Interviewer: The target is an SRPBCC domain-containing protein from Chloroflexota.

Target sequence: MYIAQRISHSHTLEFTAFIEQVFPLFTPVKEKLWLAQWQFIPIYHTTASLEESGAVFKTQHGDQPEEFWVMAGYDLQEHRVQYVRFLPDLLLTTIDIQCLAKGDKTRVSVTYTRTGLSEVGNTKLTAFTTEAYREQMAFWQHAIEHYLATGAALVGAH

Starting minibinder: DEEEAKKLGKVIAGMFKSYAESLESGNPMDEEELKAEIRKLMEAEGIEVDEDEVDFVYSAVFI

Predicted complex (target, then binder):
Amino acid sequence: MYIAQRISHSHTLEFTAFIEQVFPLFTPVKEKLWLAQWQFIPIYHTTASLEESGAVFKTQHGDQPEEFWVMAGYDLQEHRVQYVRFLPDLLLTTIDIQCLAKGDKTRVSVTYTRTGLSEVGNTKLTAFTTEAYREQMAFWQHAIEHYLATGAALVGAH
Amino acid sequence: DEEEAKKLGKVIAGMFKSYAESLESGNPMDEEELKAEIRKLMEAEGIEVDEDEVDFVYSAVFI
């Protein structure tokens, strides 16, 4: 009998930049500005930016199954964006990103919540450890700082 | 296999750590270099290198 498991991790990043520069970096079109590997295929949207609640897109890599994403919430005034990332029969991931201005800095709260959708999915959850999340967030800190300092996404030298 | 999944957690952590270090050095890894690093980390954990698992680990780079 399958019983779903759930894990959640949260982390706060901080950037010496204004919130108007930082918050947009967590939207589908603008994520490419700091993450060179980011690619997505739009499915439903009413704006070119996909900065809208209800936007639907997908991602795929290699022979992996497609993942479907919905922007479950987009609030420019509160500087908050929420995603549901769905991998059929395996994982449902919610991503909650909240920015807050603090003087000349911006703090970014990032929370990932993953739910196993099958026994195999529950086993996959074990790979998303606290240590893996910490290193993912350290990578986000460095990549976004690089973009903010240089105006360019990180790309491989070769 | 829950034991292998725990080892994949170490591979994921290592991938991000190596990628962050490459940023700090000014020589950021590209996709093929990241996948090569993932394979190396999987071997170090005693995990059989399966390209589907390499792709699964790599997909964690996406938001």
């Amino acid at each position: 009998m399958y019983i779903a498991q759930r894990i959640s991790h949260s982390h706060t990043l901080e950037f010496t930049a204004f919130i108007e520069q930082v918050f947009p970096l967590f939207t589908p079109v603008k994520e490419k500005l700091w993450l060179a590997q980011w690619q997505f295929i739009p499915i439903y949207h009413t704006t070119a930016s996909l900065e809208e609640s209800g936007a639907v897109f997908k991602t795929q890599h290699g022979d992996q199954p497609e993942e479907f994403w919905v922007m479950a919430g987009y609030d420019l005034q509160e500087h908050r964006v929420q995603y549901v990332r769905f991998l059929p029969d395996l994982l449902l991931t919610t991503i909650d990103i909240q920015c807050l201005a603090k003087g000349d800095k911006t703090r970014v709260s990032v929370t990932y919540t993953r739910t196993g959708l099958s026994e195999v999915g529950n086993t996959k959850l074990t790979a998303f450890t606290t240590e893996a999340y910490r290193e993912q967030m350290a990578f986000w800190q460095h990549a976004i700082e690089h973009y903010l300092a240089t105006g360019a996404a990180l790309v491989g030298a070769h | 296999d829950e034991e292998e999944a725990k080892k994949l957690g170490k591979v994921i952590a290592g991938m991000f750590k190596s990628y962050a270090e490459s940023l700090e050095s000014g020589n950021p890894m590209d996709e093929e270099e990241l996948k090569a690093e993932i394979r190396k980390l999987m071997e170090a954990e005693g995990i059989e290198v399966d390209e589907d698992e390499v792709d699964f680990v790599y997909s964690a780079v996406f938001i």

All structures here are modeled, and every effect on binding is predicted rather than measured.

How does the binder fare with A5L/D55H?

Designer: It is disfavored by the calculation, so the starting design remains the parent. In helix 1, leucine reaches the same target residues as alanine, T123 and T126. In helix 3, histidine keeps target Q64 but loses H61, and backbone hydrogen bonds elsewhere to target Q64 and E31 disappear. Either change could be responsible.

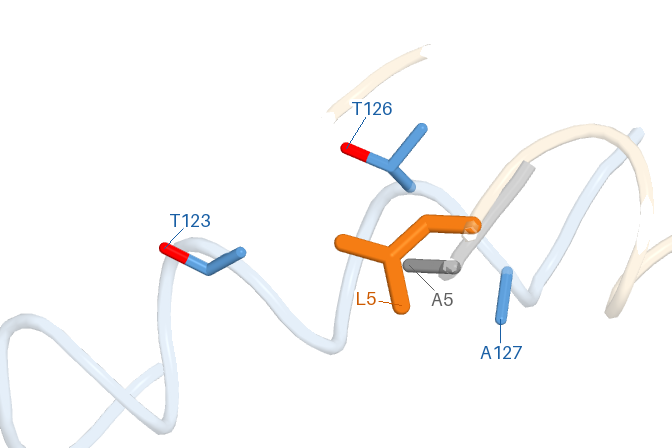
A5L beside target T123, T126 and A127, with the old side chain gray, the new one orange and target residues blue. Dashes in these pictures mark polar contacts in a single prediction; the text follows the consensus of the predictions, so the two can differ.

Interviewer: What about E2K/A5Q/A60N?

Designer: That mutant comes out ahead in the prediction and becomes the parent. Glutamine at 5 adds target K124 and A127 to alanine's contacts, so a longer polar side chain may suit this helical surface. Positions 2 and 60 only graze the target before and after, though no change is isolated.

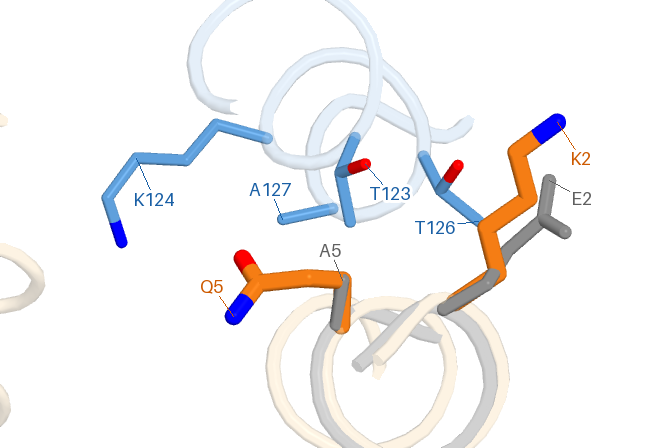
A5Q and E2K with target T123, K124, T126 and A127.

Interviewer: And K2A/D30F/D55S?

Designer: It scores below the parent. Alanine gains a backbone hydrogen bond to target T126, the loop phenylalanine meets V155, and serine keeps Q64. Binder Q5 loses target A127, but the contacts do not clearly explain the decline.

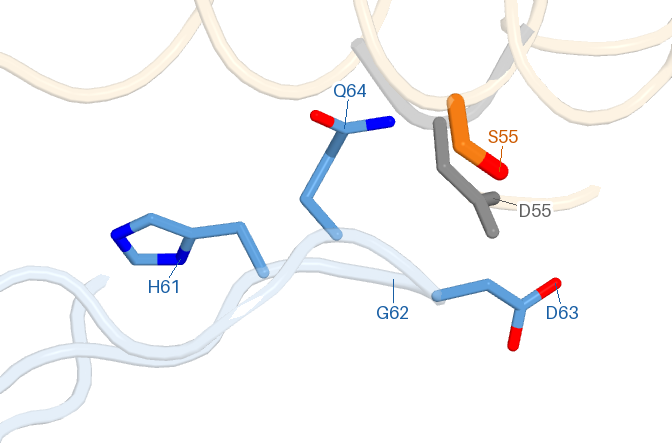
D55S near target H61, G62, D63 and Q64.

Interviewer: What does D1E/F16R do?

Designer: It makes a far poorer predicted binder. F16, in helix 1, lies against target E135, Q136 and F139. Arginine hydrogen-bonds to target Q136 and the A132 backbone, but loses F139 and approaches the positive R114. Lost aromatic packing and charge repulsion probably outweigh those bonds and the N-terminal glutamate's contact with target T123.

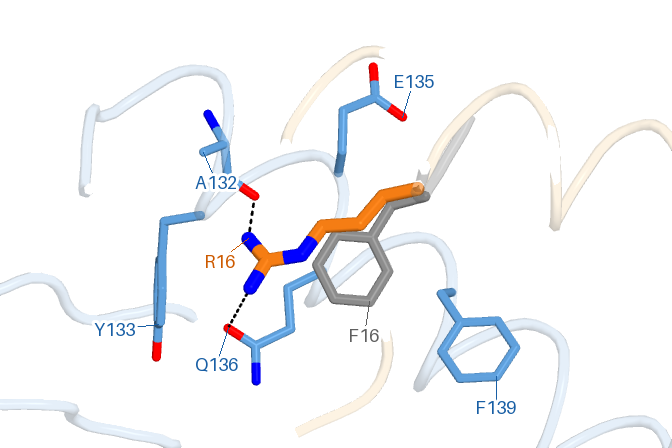
F16R among target A132, E135, Q136 and F139.

Interviewer: How about G9D/F62Y?

Designer: The calculation strongly disfavors it and finds no reliable bound arrangement. In the parent, helix 1's G9 sits near target A127, T129 and A132, while F62 in the tail rests on Q37, W38 and H61. There may be no room for aspartate or the added hydroxyl, but that is conjecture.

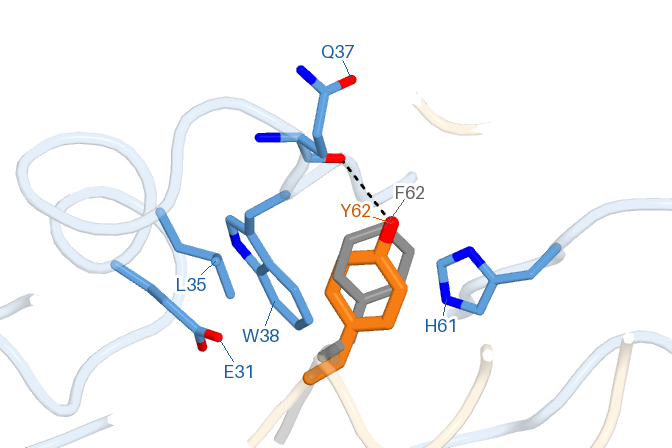
F62Y with target Q37, W38 and H61.

Interviewer: What happens with Y19M/F62P?

Designer: This is a better predicted binder and the new parent. Methionine in helix 1 keeps target F139 while giving up tyrosine's hydrogen bond to Q37. Proline retains target W38 and H61 and trades Q37 for W69. Helix 3 also gains packing against target L91 and F128 and a backbone hydrogen bond to R85. Proline's rigidity may help seat the tail, though the methionine could contribute too.

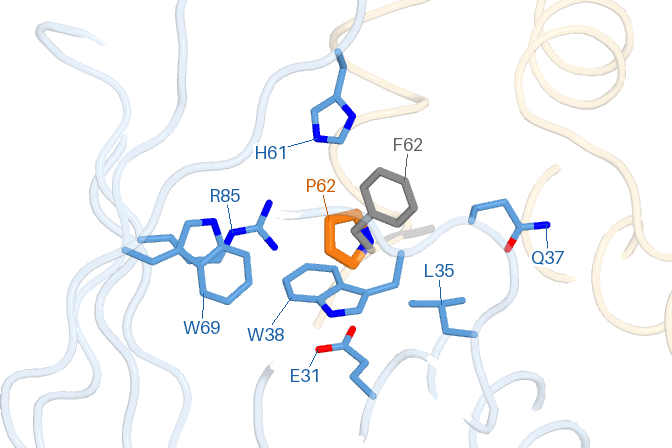
F62P near target Q37, W38, H61 and W69.

Interviewer: And Y58R/V61I, both in helix 3?

Designer: The pair comes out behind in the prediction. Arginine keeps target H61 and adds a hydrogen bond to the Q37 backbone. Isoleucine keeps target L35 but loses Q37, and binder I63 loses target W34. The extra bulk may nudge the tail out of place.

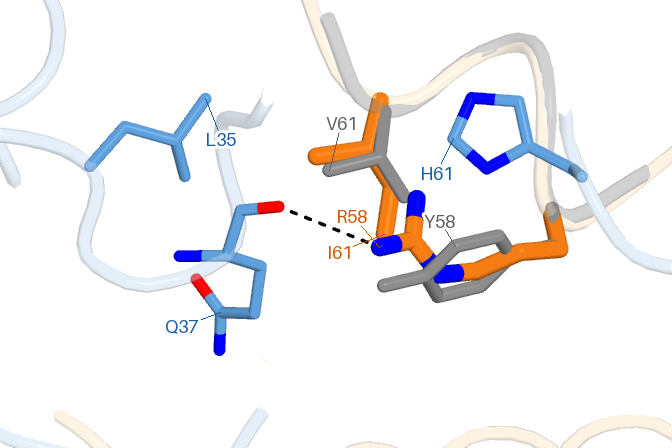
Y58R and V61I beside target L35, Q37 and H61.

Interviewer: Where does M19F/Y58H/I63A land?

Designer: It scores far below the parent, without a dependable model of the complex. The binder's terminal I63 normally nestles among target F26, W34, W69, Y83 and W140. Alanine would probably leave that aromatic pocket underfilled, although the changes facing target F139 and H61 may also hurt.

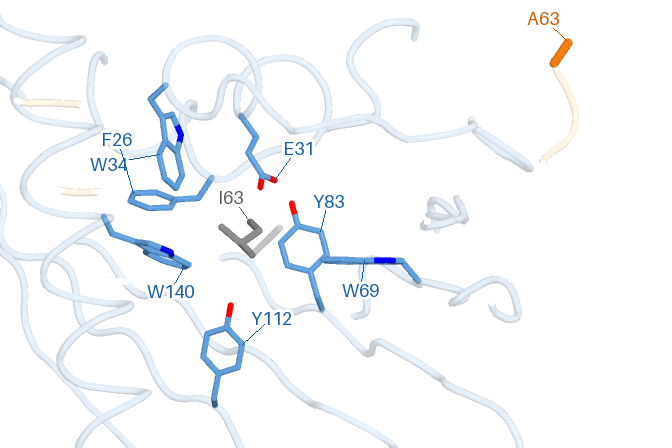
I63A laid onto the parent's pose, amid target F26, W34, W69, Y83 and W140.

Interviewer: What about Q5D/S59T?

Designer: It is a poorer predicted binder. Aspartate forms a salt bridge with target K124 but loses T126. Threonine in helix 3 keeps the backbone bond to target R85 but loses H61. The new charge pair apparently fails to make up for the missing packing.

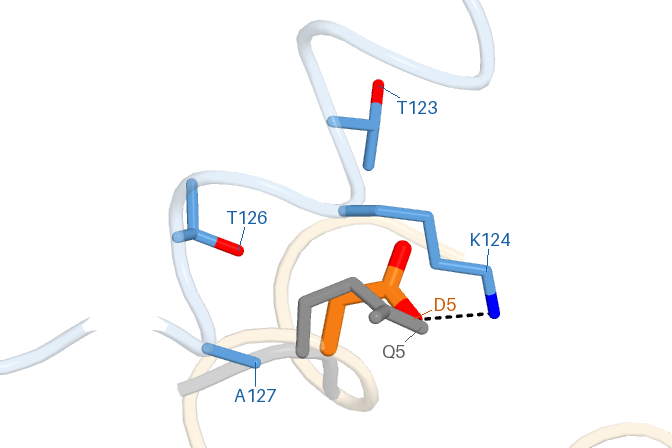
Q5D with target T123, K124 and T126.

Interviewer: How does Q5N/E31D/F56M compare?

Designer: The calculation disfavors it. F56 in helix 3 packs against target L91, K124 and F128, whereas methionine merely brushes Q64, and binder E53 loses its salt bridge to K124. Asparagine bonds to the target's T123 backbone but also leaves K124, while binder position 31 in helix 2 stays peripheral. Losing the ring is a plausible cause.

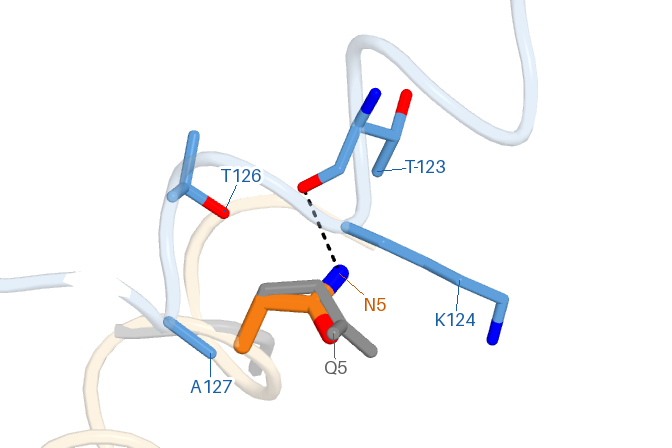
Q5N beside target T123, K124 and T126.

Interviewer: And A13T/L34A/I63F?

Designer: That mutant comes out far behind in the prediction. Phenylalanine reaches target W38 and I97, but loses F26, W34 and the backbone bonds to target E31 and Y112, suggesting that a ring fits the pocket poorly. Threonine in helix 1 swaps packing on target A132 for a hydrogen bond to its backbone. Binder L34 has little target contact to lose, though it might support the fold from helix 2.

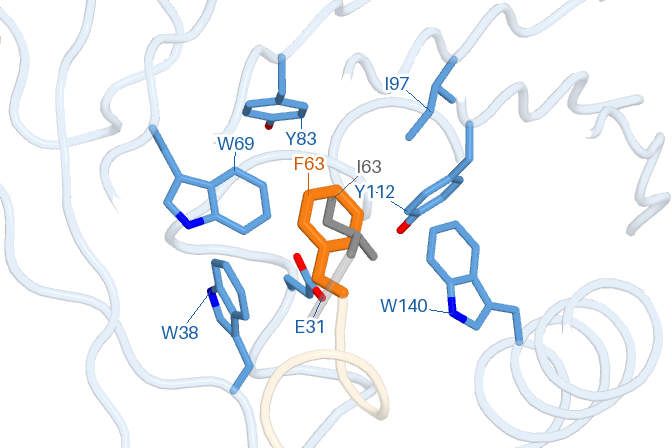
I63F among target W38, W69, Y83, I97 and W140.

Interviewer: What comes of F56W/N60Q?

Designer: It scores about level with the parent and is not carried forward. Tryptophan keeps target L91 and K124, adds L87 and L90, and loses F128, which glutamine touches just as asparagine does. Binder E53's salt bridge goes too, so gains and losses may cancel.

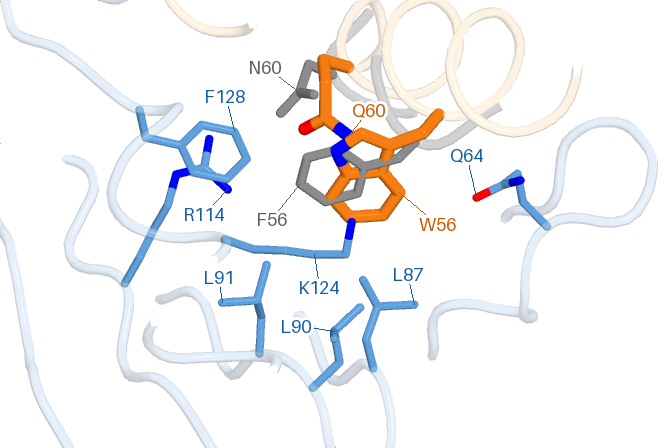
F56W and N60Q with target L87, L90, L91, K124 and F128.

Interviewer: How about E24Y/E53P?

Designer: It scores below the parent. Tyrosine in helix 1 turns a glancing contact with target H142 into packing and a hydrogen bond. Proline, however, removes the salt bridge to target K124, and binder F56 slips off target L91 and F128. Proline may be distorting helix 3.

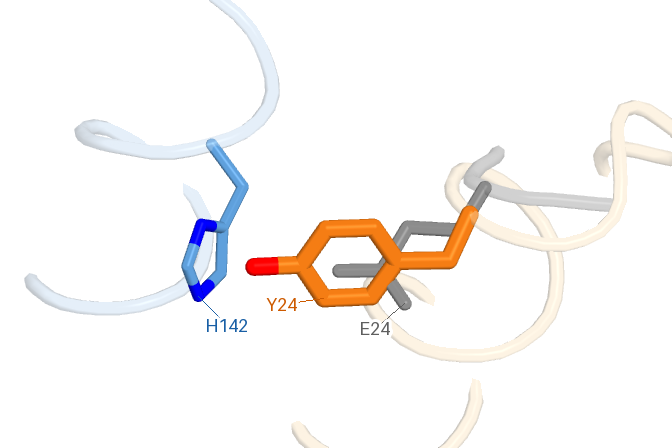
E24Y beside target H142.

Interviewer: What does L23R/E31I/I63V do?

Designer: The result is a poorer predicted binder. Of isoleucine's aromatic partners, valine keeps only target W140, and the backbone bonds to R85 and Y112 vanish, so it may be too short. Arginine in helix 1 is another suspect, since it leaves target H146, though it gains H142, L154 and a bond to the W34 backbone. Binder I31 hardly reaches the target.

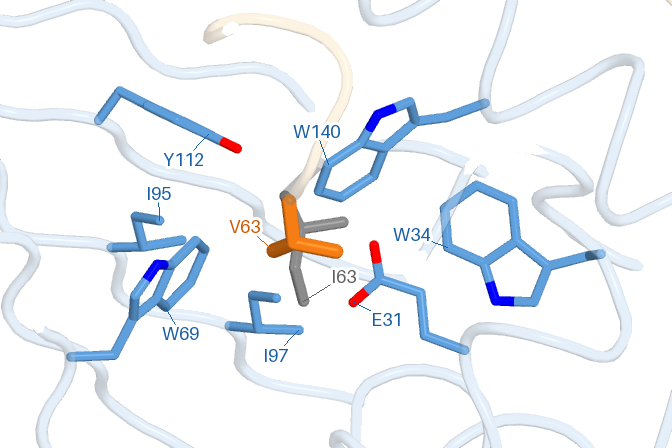
I63V with target W34, W69, Y112 and W140.

Interviewer: And K17R/E24A, both in helix 1?

Designer: The prediction is essentially unchanged, and the parent stays. Arginine forms salt bridges with target E131 and E135, where lysine only skims E135. Position 24 remains marginal beside target H142. Exposed charge pairs often add little because water competes for them, which may apply here.

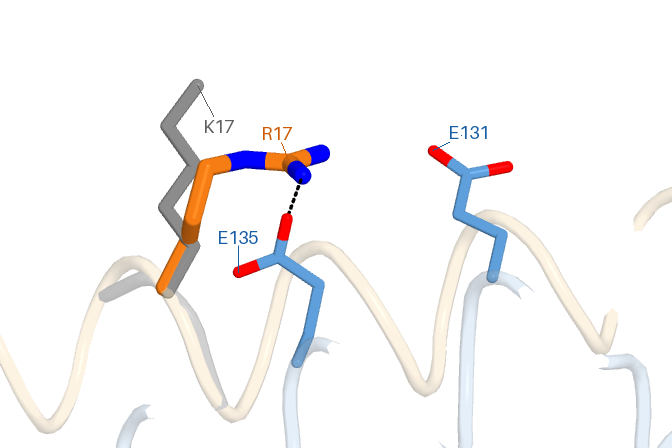
K17R near target E131 and E135.

Interviewer: How does F16L/E24L/I63V fare?

Designer: It is heavily disfavored by the calculation, with no trustworthy bound structure to inspect. It shrinks both the ring against target F139 and the side chain in the aromatic pocket. Weakening both anchors could explain the size of the drop, though E24L cannot be excluded.

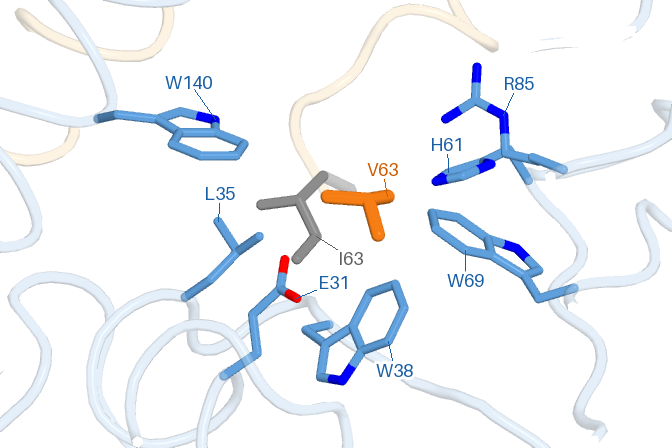
I63V with target E31, W38, W69 and W140.

Interviewer: Which design is best overall?

Designer: The one carrying E2K/A5Q/Y19M/A60N/F62P. It is a far better predicted binder than the start, and its interface is modeled with confidence.

Final sequence: DKEEQKKLGKVIAGMFKSMAESLESGNPMDEEELKAEIRKLMEAEGIEVDEDEVDFVYSNVPI

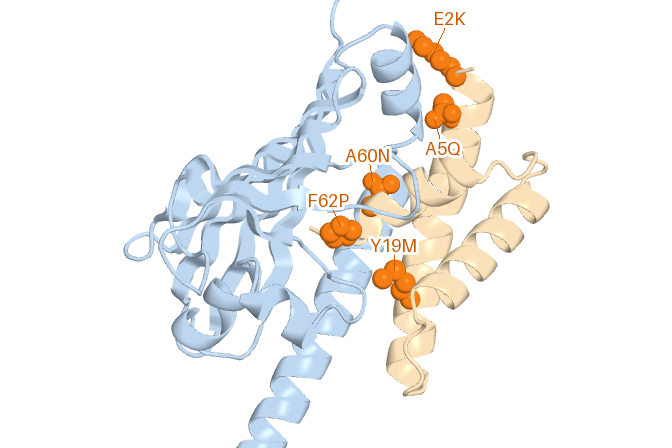
The final complex, with the target pale blue, the binder pale orange and side chains that differ from the start as orange spheres.

Interviewer: What does this target want from a binder?

Designer: Because the changes come in groups, lessons about single positions are inferences. The predictions favor isoleucine at binder position 63, filling the aromatic pocket while its backbone bonds to target E31, R85 and Y112. They also favor phenylalanine at 16 against target F139, and an aromatic ring at 56 against target L91 and K124. Around those anchors, they favor proline at 62 together with methionine at 19, and glutamine at 5 along target T123 to T126.

They disfavor mutants that shrink or enlarge binder I63, put positive charge at 16, or replace E53 with proline, and glycine is the safer choice at 9. Above all, they favor preserving the packing, since new salt bridges and hydrogen bonds repeatedly fail to compensate for its loss.